Editing an antibody against single-stranded DNA-binding protein

The target is single-stranded DNA-binding protein from Pseudomonadota: MGLNKFLFTGNLTRDAEIASTTGDRARALIRLAVNDVWTDEQGQRHERANFFNITVWGSDAENAAKYLGKGSLIFVEGRLASTEWEKDGEKRYGTDLVATQIQYVDTKKPGSDNA

The starting antibody Fv, numbered sequentially along each chain, is: VH: QVQLVQSGAEVKKPGSSVKVSCKASGGSFSNSAIGWVRQAPGQGLEWVGSVIVRYGETNYARKFQGRVTITADKSSNIAYMELTSLRFEDTAVYYCARNKLEEVYGGLYDPGNFFDVWGQGTTVTVSS VL: QSALTQPPSASGSPGQSVTISCTGTYNDIWRYAFVSWYQQHAGKVPKLMIFEVSKRPSGVPDRFSGSKSGNTASLTVSGLQAEDEADYYCSSEDDGPGTWVFGGGTKLTVL

Here is the predicted structure of the unmutated complex.
Amino acid sequence: MGLNKFLFTGNLTRDAEIASTTGDRARALIRLAVNDVWTDEQGQRHERANFFNITVWGSDAENAAKYLGKGSLIFVEGRLASTEWEKDGEKRYGTDLVATQIQYVDTKKPGSDNA
Amino acid sequence: QVQLVQSGAEVKKPGSSVKVSCKASGGSFSNSAIGWVRQAPGQGLEWVGSVIVRYGETNYARKFQGRVTITADKSSNIAYMELTSLRFEDTAVYYCARNKLEEVYGGLYDPGNFFDVWGQGTTVTVSS
Amino acid sequence: QSALTQPPSASGSPGQSVTISCTGTYNDIWRYAFVSWYQQHAGKVPKLMIFEVSKRPSGVPDRFSGSKSGNTASLTVSGLQAEDEADYYCSSEDDGPGTWVFGGGTKLTVL
């Protein structure tokens, strides 16, 4: 048995949206900006954003799509899942980030009329 | 508003290199990604690579990895695409296109997923 | 082969509706959450018609609409007009943020 966990705090870059309804489980996608901050040798502050696509399942997916719009701040805990698929007869490998718990820290309504 | 103007047509021999320029005007170059998309005669659109100007981060299509270099010069508002070891099948019109970065919060910008402004295209012909 | 599959052609008569599909070849639907559509008339540069699946840029007529269901995005052109005759391309994120892929294109003919 091993440890498989990620922990992120970050902001949605898009409204959360239902990605699939195949079968009886909802699936949603969250695109999250997770900010790296550091100070250089001259004391100057720097930032670099990392962008992650996170999969959410079930009722958590339905709730995310209902309540989490662009700019929402969340804390998310989850696990990494290795993935494999074929393209042109060749195997391809990737990593999915699957949420297991989401805290809604500061929500922004999806599809806001602010535009 | 925002305009992208590309350098002129090029005729090149196999094995040589080409460097195409793309000058942006009328908008914030630093808050853009500049993508390069090519179209061989009678064929569809093919993404070559992109540079996120603000962060200097480049991504290249797997097909072009190792032969393409994309750069951006913030001081001149010019992006460049250099393609080396040219082959006959590299004959195409090469477009630059702009993706306006989406501000998320506090000065962080997400690369978008669309090209809203396109350059006029640069014809590169590879012939002996 | 392209990660995004489009029919090579589509046709309709003036006034009709035509739908062009764009199907991912991978069963990972998050890769296609940000589909965009481009129109290209012969000899012209591409023009953005739809972004983020269903949003229209300013100046694009509302008879152009986009949608997504499962692993398939669709562009629908209603009230078909002669000037809609063009090639149409879908595009999406490929290997993650900051990467791109185009579908093979669909030639729309107005009969």
């Amino acid at each position: 048995m091993g440890l498989n966990k990620f922990l992120f705090t970050g902001n949605l870059t898009r409204d959360a949206e239902i990605a699939s309804t195949t079968g009886d489980r909802a699936r949603a996608l969250i695109r999250l900006a997770v900010n790296d901050v550091w100070t250089d040798e001259q004391g100057q502050r720097h930032e670099r954003a990392n962008f992650f696509n996170i999969t959410v399942w079930g009722s958590d997916a339905e709730n995310a799509a209902k309540y989490l719009g662009k700019g929402s701040l969340i804390f998310v805990e989850g696990r990494l899942a290795s993935t494999e698929w074929e393209k042109d007869g060749e195997k391809r490998y990737g990593t999915d980030l699957v949420a297991t718990q989401i805290q809604y820290v500061d929500t922004k309504k999806p599809g806001s009329d602010n535009a | 508003q925002v305009q992208l103007v590309q350098s002129g047509a090029e005729v090149k021999k196999p094995g040589s290199s080409v460097k195409v320029s793309c000058k942006a005007s009328g908008g914030s170059f630093s808050n853009s990604a500049i993508g390069w998309v090519r179209q061989a005669p009678g064929q569809g659109l093919e993404w070559v690579g992109s540079v996120i100007v603000r962060y200097g981060e480049t991504n290249y299509a797997r097909k072009f990895q190792g032969r393409v270099t994309i750069t951006a010069d913030k001081s001149s508002n010019i992006a460049y695409m250099e393609l080396t070891s040219l082959r006959f099948e590299d004959t195409a019109v090469y477009y630059c296109a702009r993706n306006k970065l989406e501000e998320v919060y506090g000065g962080l910008y997400d690369p978008g997923n669309f090209f809203d402004v396109w350059g006029q295209g640069t014809t590169v012909t590879v012939s002996s | 082969q392209s990660a995004l599959t489009q029919p090579p052609s589509a046709s309709g008569s003036p006034g009709q509706s035509v739908t062009i599909s764009c199907t991912g070849t991978y069963n990972d639907i998050w890769r296609y959450a940000f589909v965009s559509w481009y129109q290209q008339h012969a000899g012209k540069v591409p023009k953005l018609m739809i972004f983020e699946v269903s949003k229209r840029p300013s100046g694009v007529p509302d008879r152009f609409s986009g949608s997504k269901s499962g692993n398939t995005a669709s562009l629908t052109v209603s009230g078909l007009q002669a000037e809609d005759e063009a090639d149409y391309y879908c595009s999406s994120e490929d290997d993650g943020p900051g990467t791109w892929v185009f579908g093979g294109g669909t030639k729309l003919t107005v009969l």

All structures and outcomes here are computed predictions, not measurements.

From what the model says, heavy-chain Pro111→Asp/Phe114→Tyr with light-chain Trp30→Tyr likely has little effect on binding. Asp111 adds salt bridges to target Arg14 and Arg31, but neighboring heavy-chain Asp110 loses its own bridge to Arg31. Tyr30 gives up tryptophan's contacts with target Leu29, Asn53 and Asp96, so gains and losses may cancel. The starting design remains the template, the best design so far, on which each mutant is built.

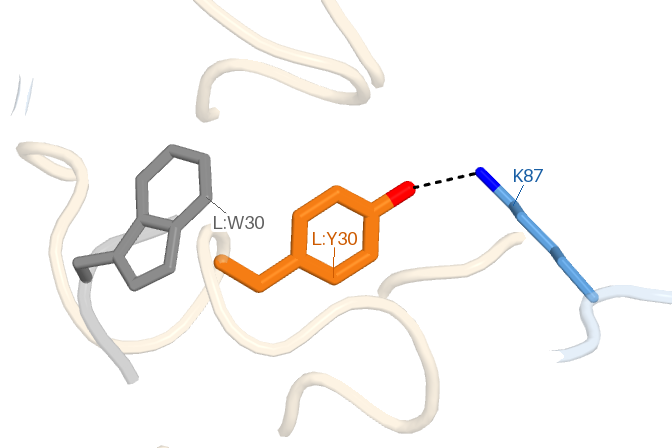
Light-chain Trp30→Tyr near target Lys87, with the old binder laid onto the new pose, the old side chain gray, the new one orange and the target blue. These views use one predicted model apiece and draw its polar contacts as dashes; the text counts only contacts that most of the models share.

Next comes heavy-chain Asp110→Leu with light-chain Tyr26→Gln/Glu52→Arg. Predicted binding is diminished, and the mutant cannot be placed reliably. In the template, Asp110 pairs with target Arg14 and Arg31 and hydrogen-bonds to Thr13. A leucine side chain can do neither, a plausible cost, though the light-chain edits may contribute.

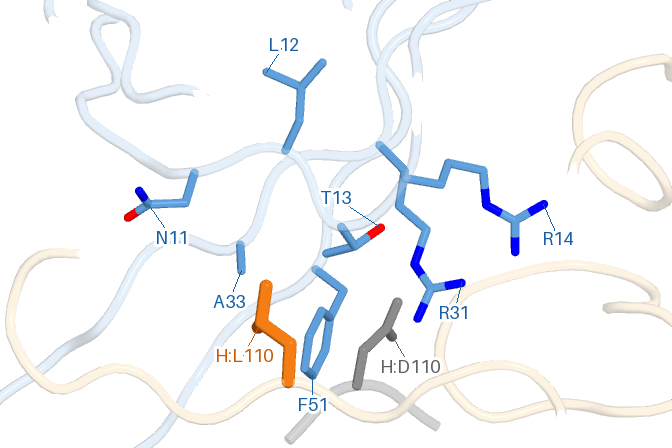
Heavy-chain Asp110→Leu with target Thr13, Arg14, Arg31 and Phe51.

It would seem that heavy-chain Glu57→Met/Leu108→Arg/Pro111→Ile leaves predicted affinity about where it was. Met57 loses a salt bridge to target Arg48, Arg108 still rests against target Asn35, and Ile111 lacks proline's packing against target Phe51. The lost contacts may matter little. The template stays.

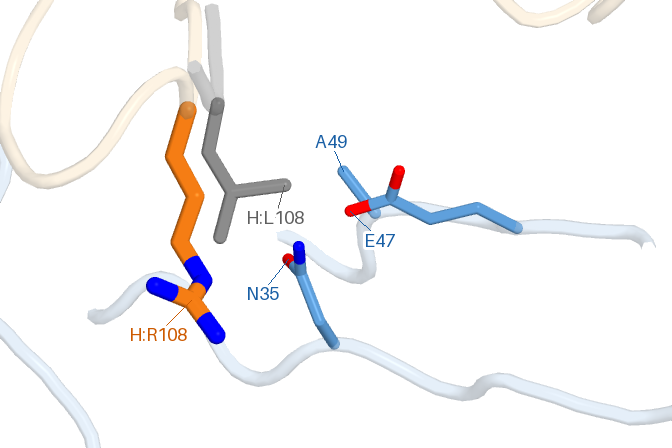
Heavy-chain Leu108→Arg with target Asn35, Glu47 and Ala49.

With heavy-chain Phe114→Tyr and light-chain Trp30→Tyr/Glu52→Arg, modelled binding improves greatly. The pose shifts, and Tyr30 lies against target Thr21, Thr22 and Arg27, with a backbone hydrogen bond to Arg27. Arg52 trades glutamate's salt bridge to target Arg14 for one to Glu17, while packing against Arg14 despite their like charges. Tyr114 makes no steady contact. Both tyrosines were also in the first mutant, which suggests that Arg52 helps establish this pose, though it is never tested alone. This mutant becomes the template.

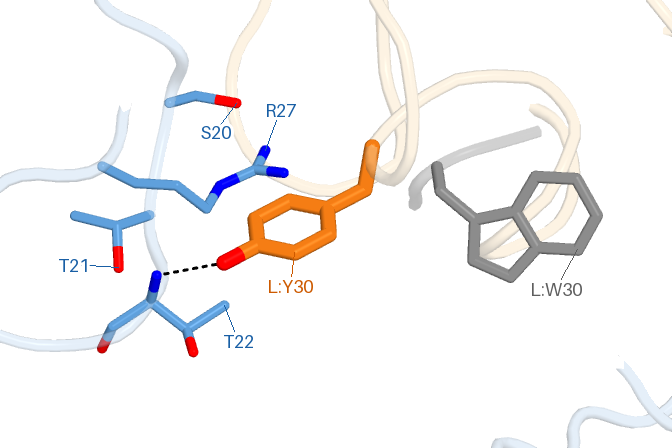
Light-chain Trp30→Tyr with target Thr21, Thr22 and Arg27, the old binder laid onto the new pose.

Heavy-chain Asn99→Ile/Leu108→Val is expected to raise affinity. Val108 keeps leucine's contact with target Ala49 and adds Phe51, perhaps because a compact, branched side chain fits well beside that ring. Position 99 has no steady target contact before or after, but could act indirectly. Elsewhere, light-chain Arg52 gains a salt bridge to target Asp113. Both edits are carried forward.

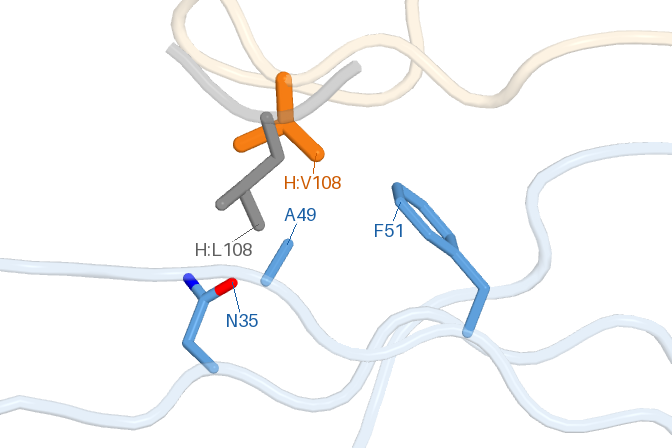
Heavy-chain Leu108→Val with target Asn35, Ala49 and Phe51.

According to the model, heavy-chain Glu57→Asp with light-chain Tyr30→Leu likely weakens binding sharply. No dependable pose emerges. Glu57 has no steady contact in the template, so suspicion falls on Tyr30, which packs and hydrogen-bonds along target Thr21 and Thr22. Leucine has neither its ring nor its hydroxyl.

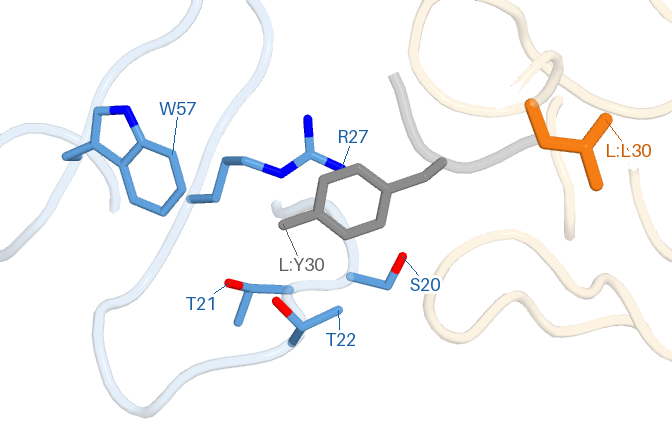
Light-chain Tyr30→Leu, laid onto the template's pose, with target Thr21, Thr22 and Arg27.

The next mutant carries light-chain Arg31→Ala/Tyr32→Arg. Computed binding is diminished. Alanine cannot keep arginine's salt bridge to target Asp96 or its hydrogen bond to the Thr95 backbone, and the new Arg32 only grazes target Asn53, where tyrosine packed. Either loss could explain the decline.

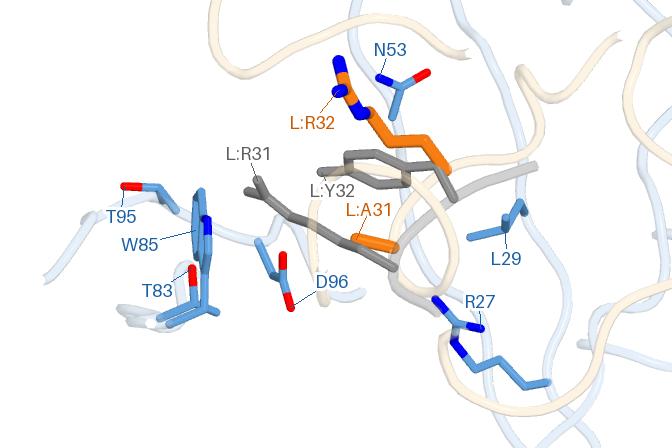
Light-chain Arg31→Ala/Tyr32→Arg with target Arg27, Asn53, Thr95 and Asp96.

It would seem that heavy-chain Ile34→Phe/Pro111→Asp with light-chain Phe34→Thr leaves predicted affinity higher. Asp111 makes a backbone hydrogen bond to target Arg14, which proline only brushed, and an acid plausibly suits this arginine-rich patch. Neither new residue at position 34 holds the target steadily, but they could reshape the loops, so the credit cannot be assigned. All three edits join the template.

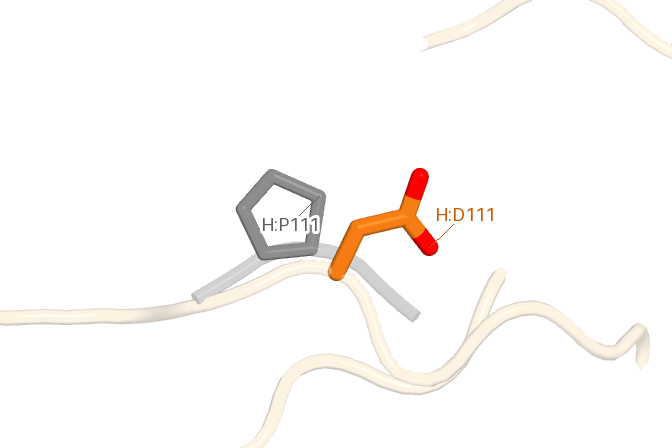
Heavy-chain Pro111→Asp, with no target residue close enough to draw.

With heavy-chain Val104→Leu and light-chain Tyr32→Ser, predicted binding suffers badly. Leu104 touches more than valine did, adding target Asn11, Lys70 and Gly71 to Thr13. However, heavy-chain Glu103 and Asp110 lose their hydrogen bonds to target Lys70 and Thr13, as though the extra bulk displaces the loop. Ser32 also gives up tyrosine's packing against target Asn53.

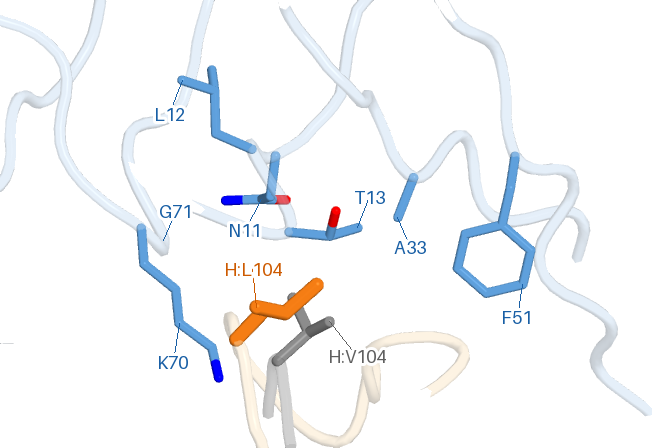
Heavy-chain Val104→Leu with target Asn11, Thr13, Lys70 and Gly71.

Light-chain Tyr26→Gly/Asp95→Glu is expected to lower affinity substantially. Glu95 preserves the salt bridges to target Lys87 and Arg92. Glycine, though, removes a ring that lay against target Thr83 and Trp85, along with a hydrogen bond to Asp96. Neighboring light-chain Thr25 and Asp28 lose contacts too, making position 26 the likelier cause.

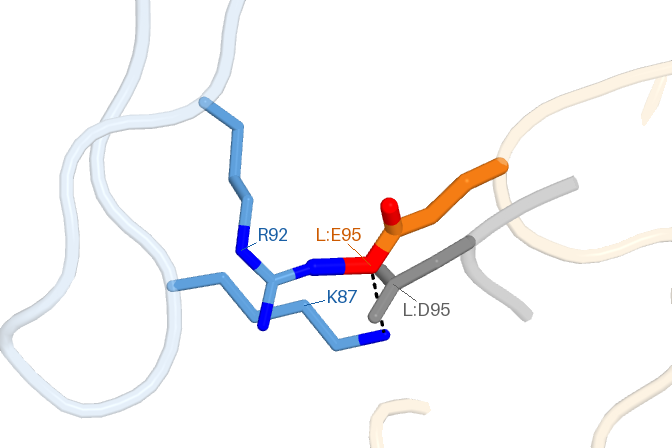
Light-chain Asp95→Glu with target Lys87 and Arg92.

From what the model says, heavy-chain Glu102→Gln/Gly112→Tyr with light-chain Tyr30→Thr likely diminishes binding. Neutral Gln102 loses the salt bridge to target Lys70. Thr30 keeps the backbone hydrogen bond to target Arg27 but not the ring's packing. Tyr112 adds a hydrogen bond to the backbone of target Thr13, apparently too little to compensate.

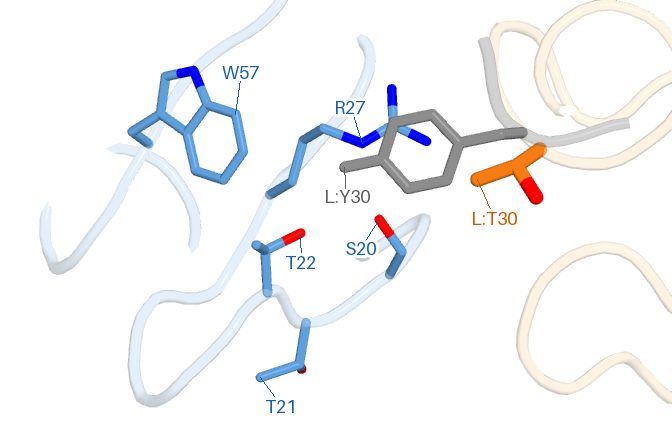
Light-chain Tyr30→Thr with target Thr21, Thr22 and Arg27.

Here light-chain Tyr30→Trp/Arg52→Glu/Ser54→Asn is examined. Predicted binding is greatly diminished. The pose shifts, Trp30 packs against target Arg27 but not Thr21, and Glu52 loses arginine's contacts with target Arg14 and Asp113. Position 54 makes no steady contact either way. Two of these edits restore starting residues, supporting the idea that Tyr30 and Arg52 hold the newer pose in place.

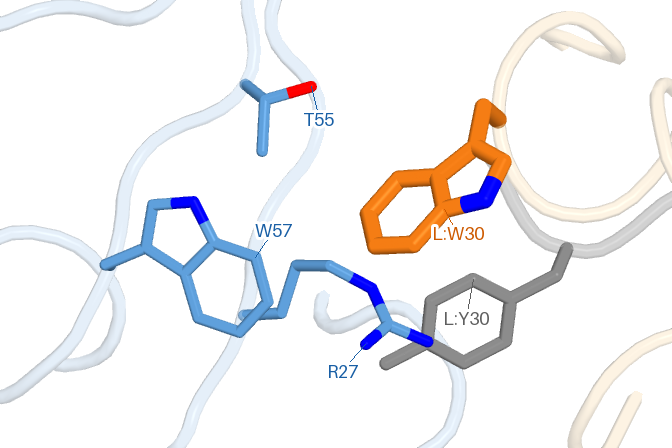
Light-chain Tyr30→Trp with target Arg27, Thr55 and Trp57, the old binder laid onto the new pose.

Heavy-chain Tyr109→Arg with light-chain Asp95→Asn would seem to leave computed affinity much lower. The model finds no trustworthy pose, so the clues come from the template. Asparagine removes the charge that pairs with target Lys87 and Arg92. Tyr109 only skims target Phe51, but an arginine there might be repelled by nearby target Arg31.

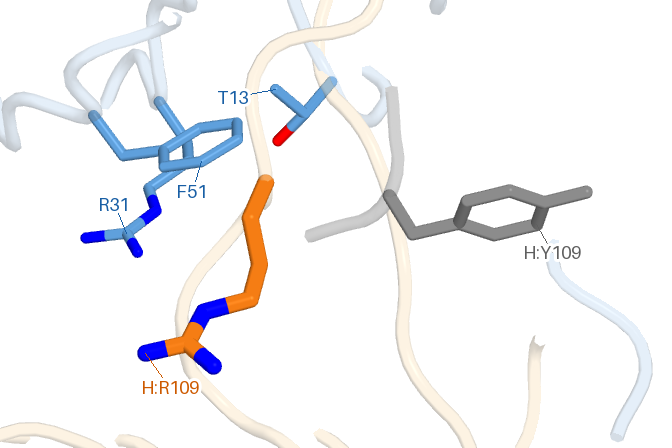
Heavy-chain Tyr109→Arg, laid onto the template's pose, with target Thr13, Arg31 and Phe51.

As for light-chain Phe51→Tyr/Pro57→Ser/Asp94→Asn, modelled binding is essentially unaffected. Tyr51 and Ser57 let go of the target's tail, Asn114 and Ala115, and Asn94 loses a salt bridge to target Lys87. These contacts appear dispensable. The template is unchanged.

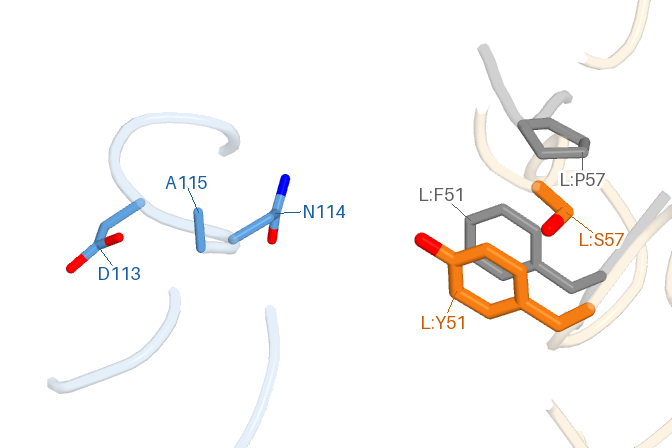
Light-chain Phe51→Tyr/Pro57→Ser with target Asp113, Asn114 and Ala115.

Heavy-chain Asp110→Leu with light-chain Tyr32→Phe/Asp95→Asn is expected to lower affinity steeply. The pose is uncertain, but the edits remove acids from two basic target patches, Arg14 with Arg31 and Lys87 with Arg92. That probably matters more than the hydroxyl lost at position 32.

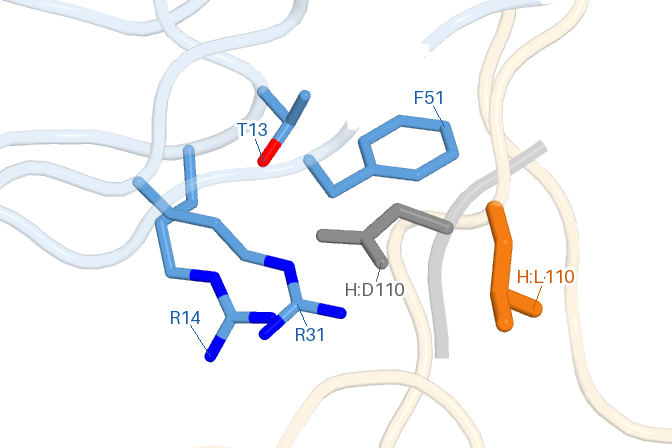
Heavy-chain Asp110→Leu beside target Thr13, Arg14, Arg31 and Phe51.

According to the model, heavy-chain Asp110→Glu/Tyr114→Phe with light-chain Arg31→Ala likely weakens binding severely. Again there is no reliable pose. Glu110 keeps the charge but may be too long for the spot among target Thr13, Arg14 and Arg31. Alanine removes the salt bridge to target Asp96, as in an earlier weakened mutant, while Tyr114 had only slight contact to lose. The effects cannot be separated.

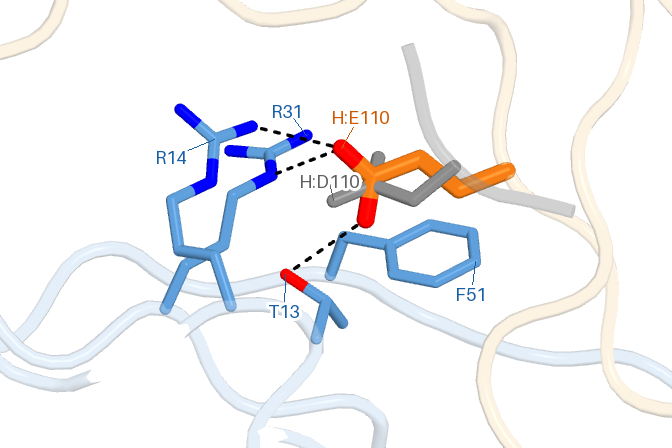
Heavy-chain Asp110→Glu with target Thr13, Arg14, Arg31 and Phe51.

The best design overall, predicted to bind far better than the start, carries heavy-chain Ile34→Phe/Asn99→Ile/Leu108→Val/Pro111→Asp/Phe114→Tyr and light-chain Trp30→Tyr/Phe34→Thr/Glu52→Arg: VH: QVQLVQSGAEVKKPGSSVKVSCKASGGSFSNSAFGWVRQAPGQGLEWVGSVIVRYGETNYARKFQGRVTITADKSSNIAYMELTSLRFEDTAVYYCARIKLEEVYGGVYDDGNYFDVWGQGTTVTVSS VL: QSALTQPPSASGSPGQSVTISCTGTYNDIYRYATVSWYQQHAGKVPKLMIFRVSKRPSGVPDRFSGSKSGNTASLTVSGLQAEDEADYYCSSEDDGPGTWVFGGGTKLTVL

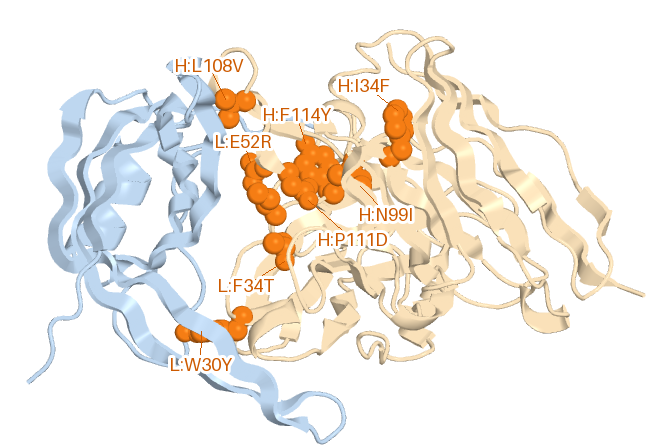
The final complex, with the target pale blue, the binder pale orange and side chains that differ from the start as orange spheres.

The predictions favor a binder that meets this target's basic patches with acids: heavy-chain Asp110 at target Arg14 and Arg31, heavy-chain Glu102 at target Lys70, and light-chain Asp95 at target Lys87 and Arg92. The heavy-chain loop also does well with Asp111 by target Arg14 and with compact valines at 104 and 108, against target Thr13 and Phe51.

On the light chain, they favor tyrosines at 26, 30 and 32, lying against target Trp85, Arg27 and Asn53 respectively, and arginines at 31 and 52, reaching target Asp96 and Asp113. They argue against neutralizing the key acids, replacing those tyrosines with non-aromatic residues, removing either arginine or enlarging heavy-chain Val104. Because the edits came in groups, each of these single-position preferences remains an inference.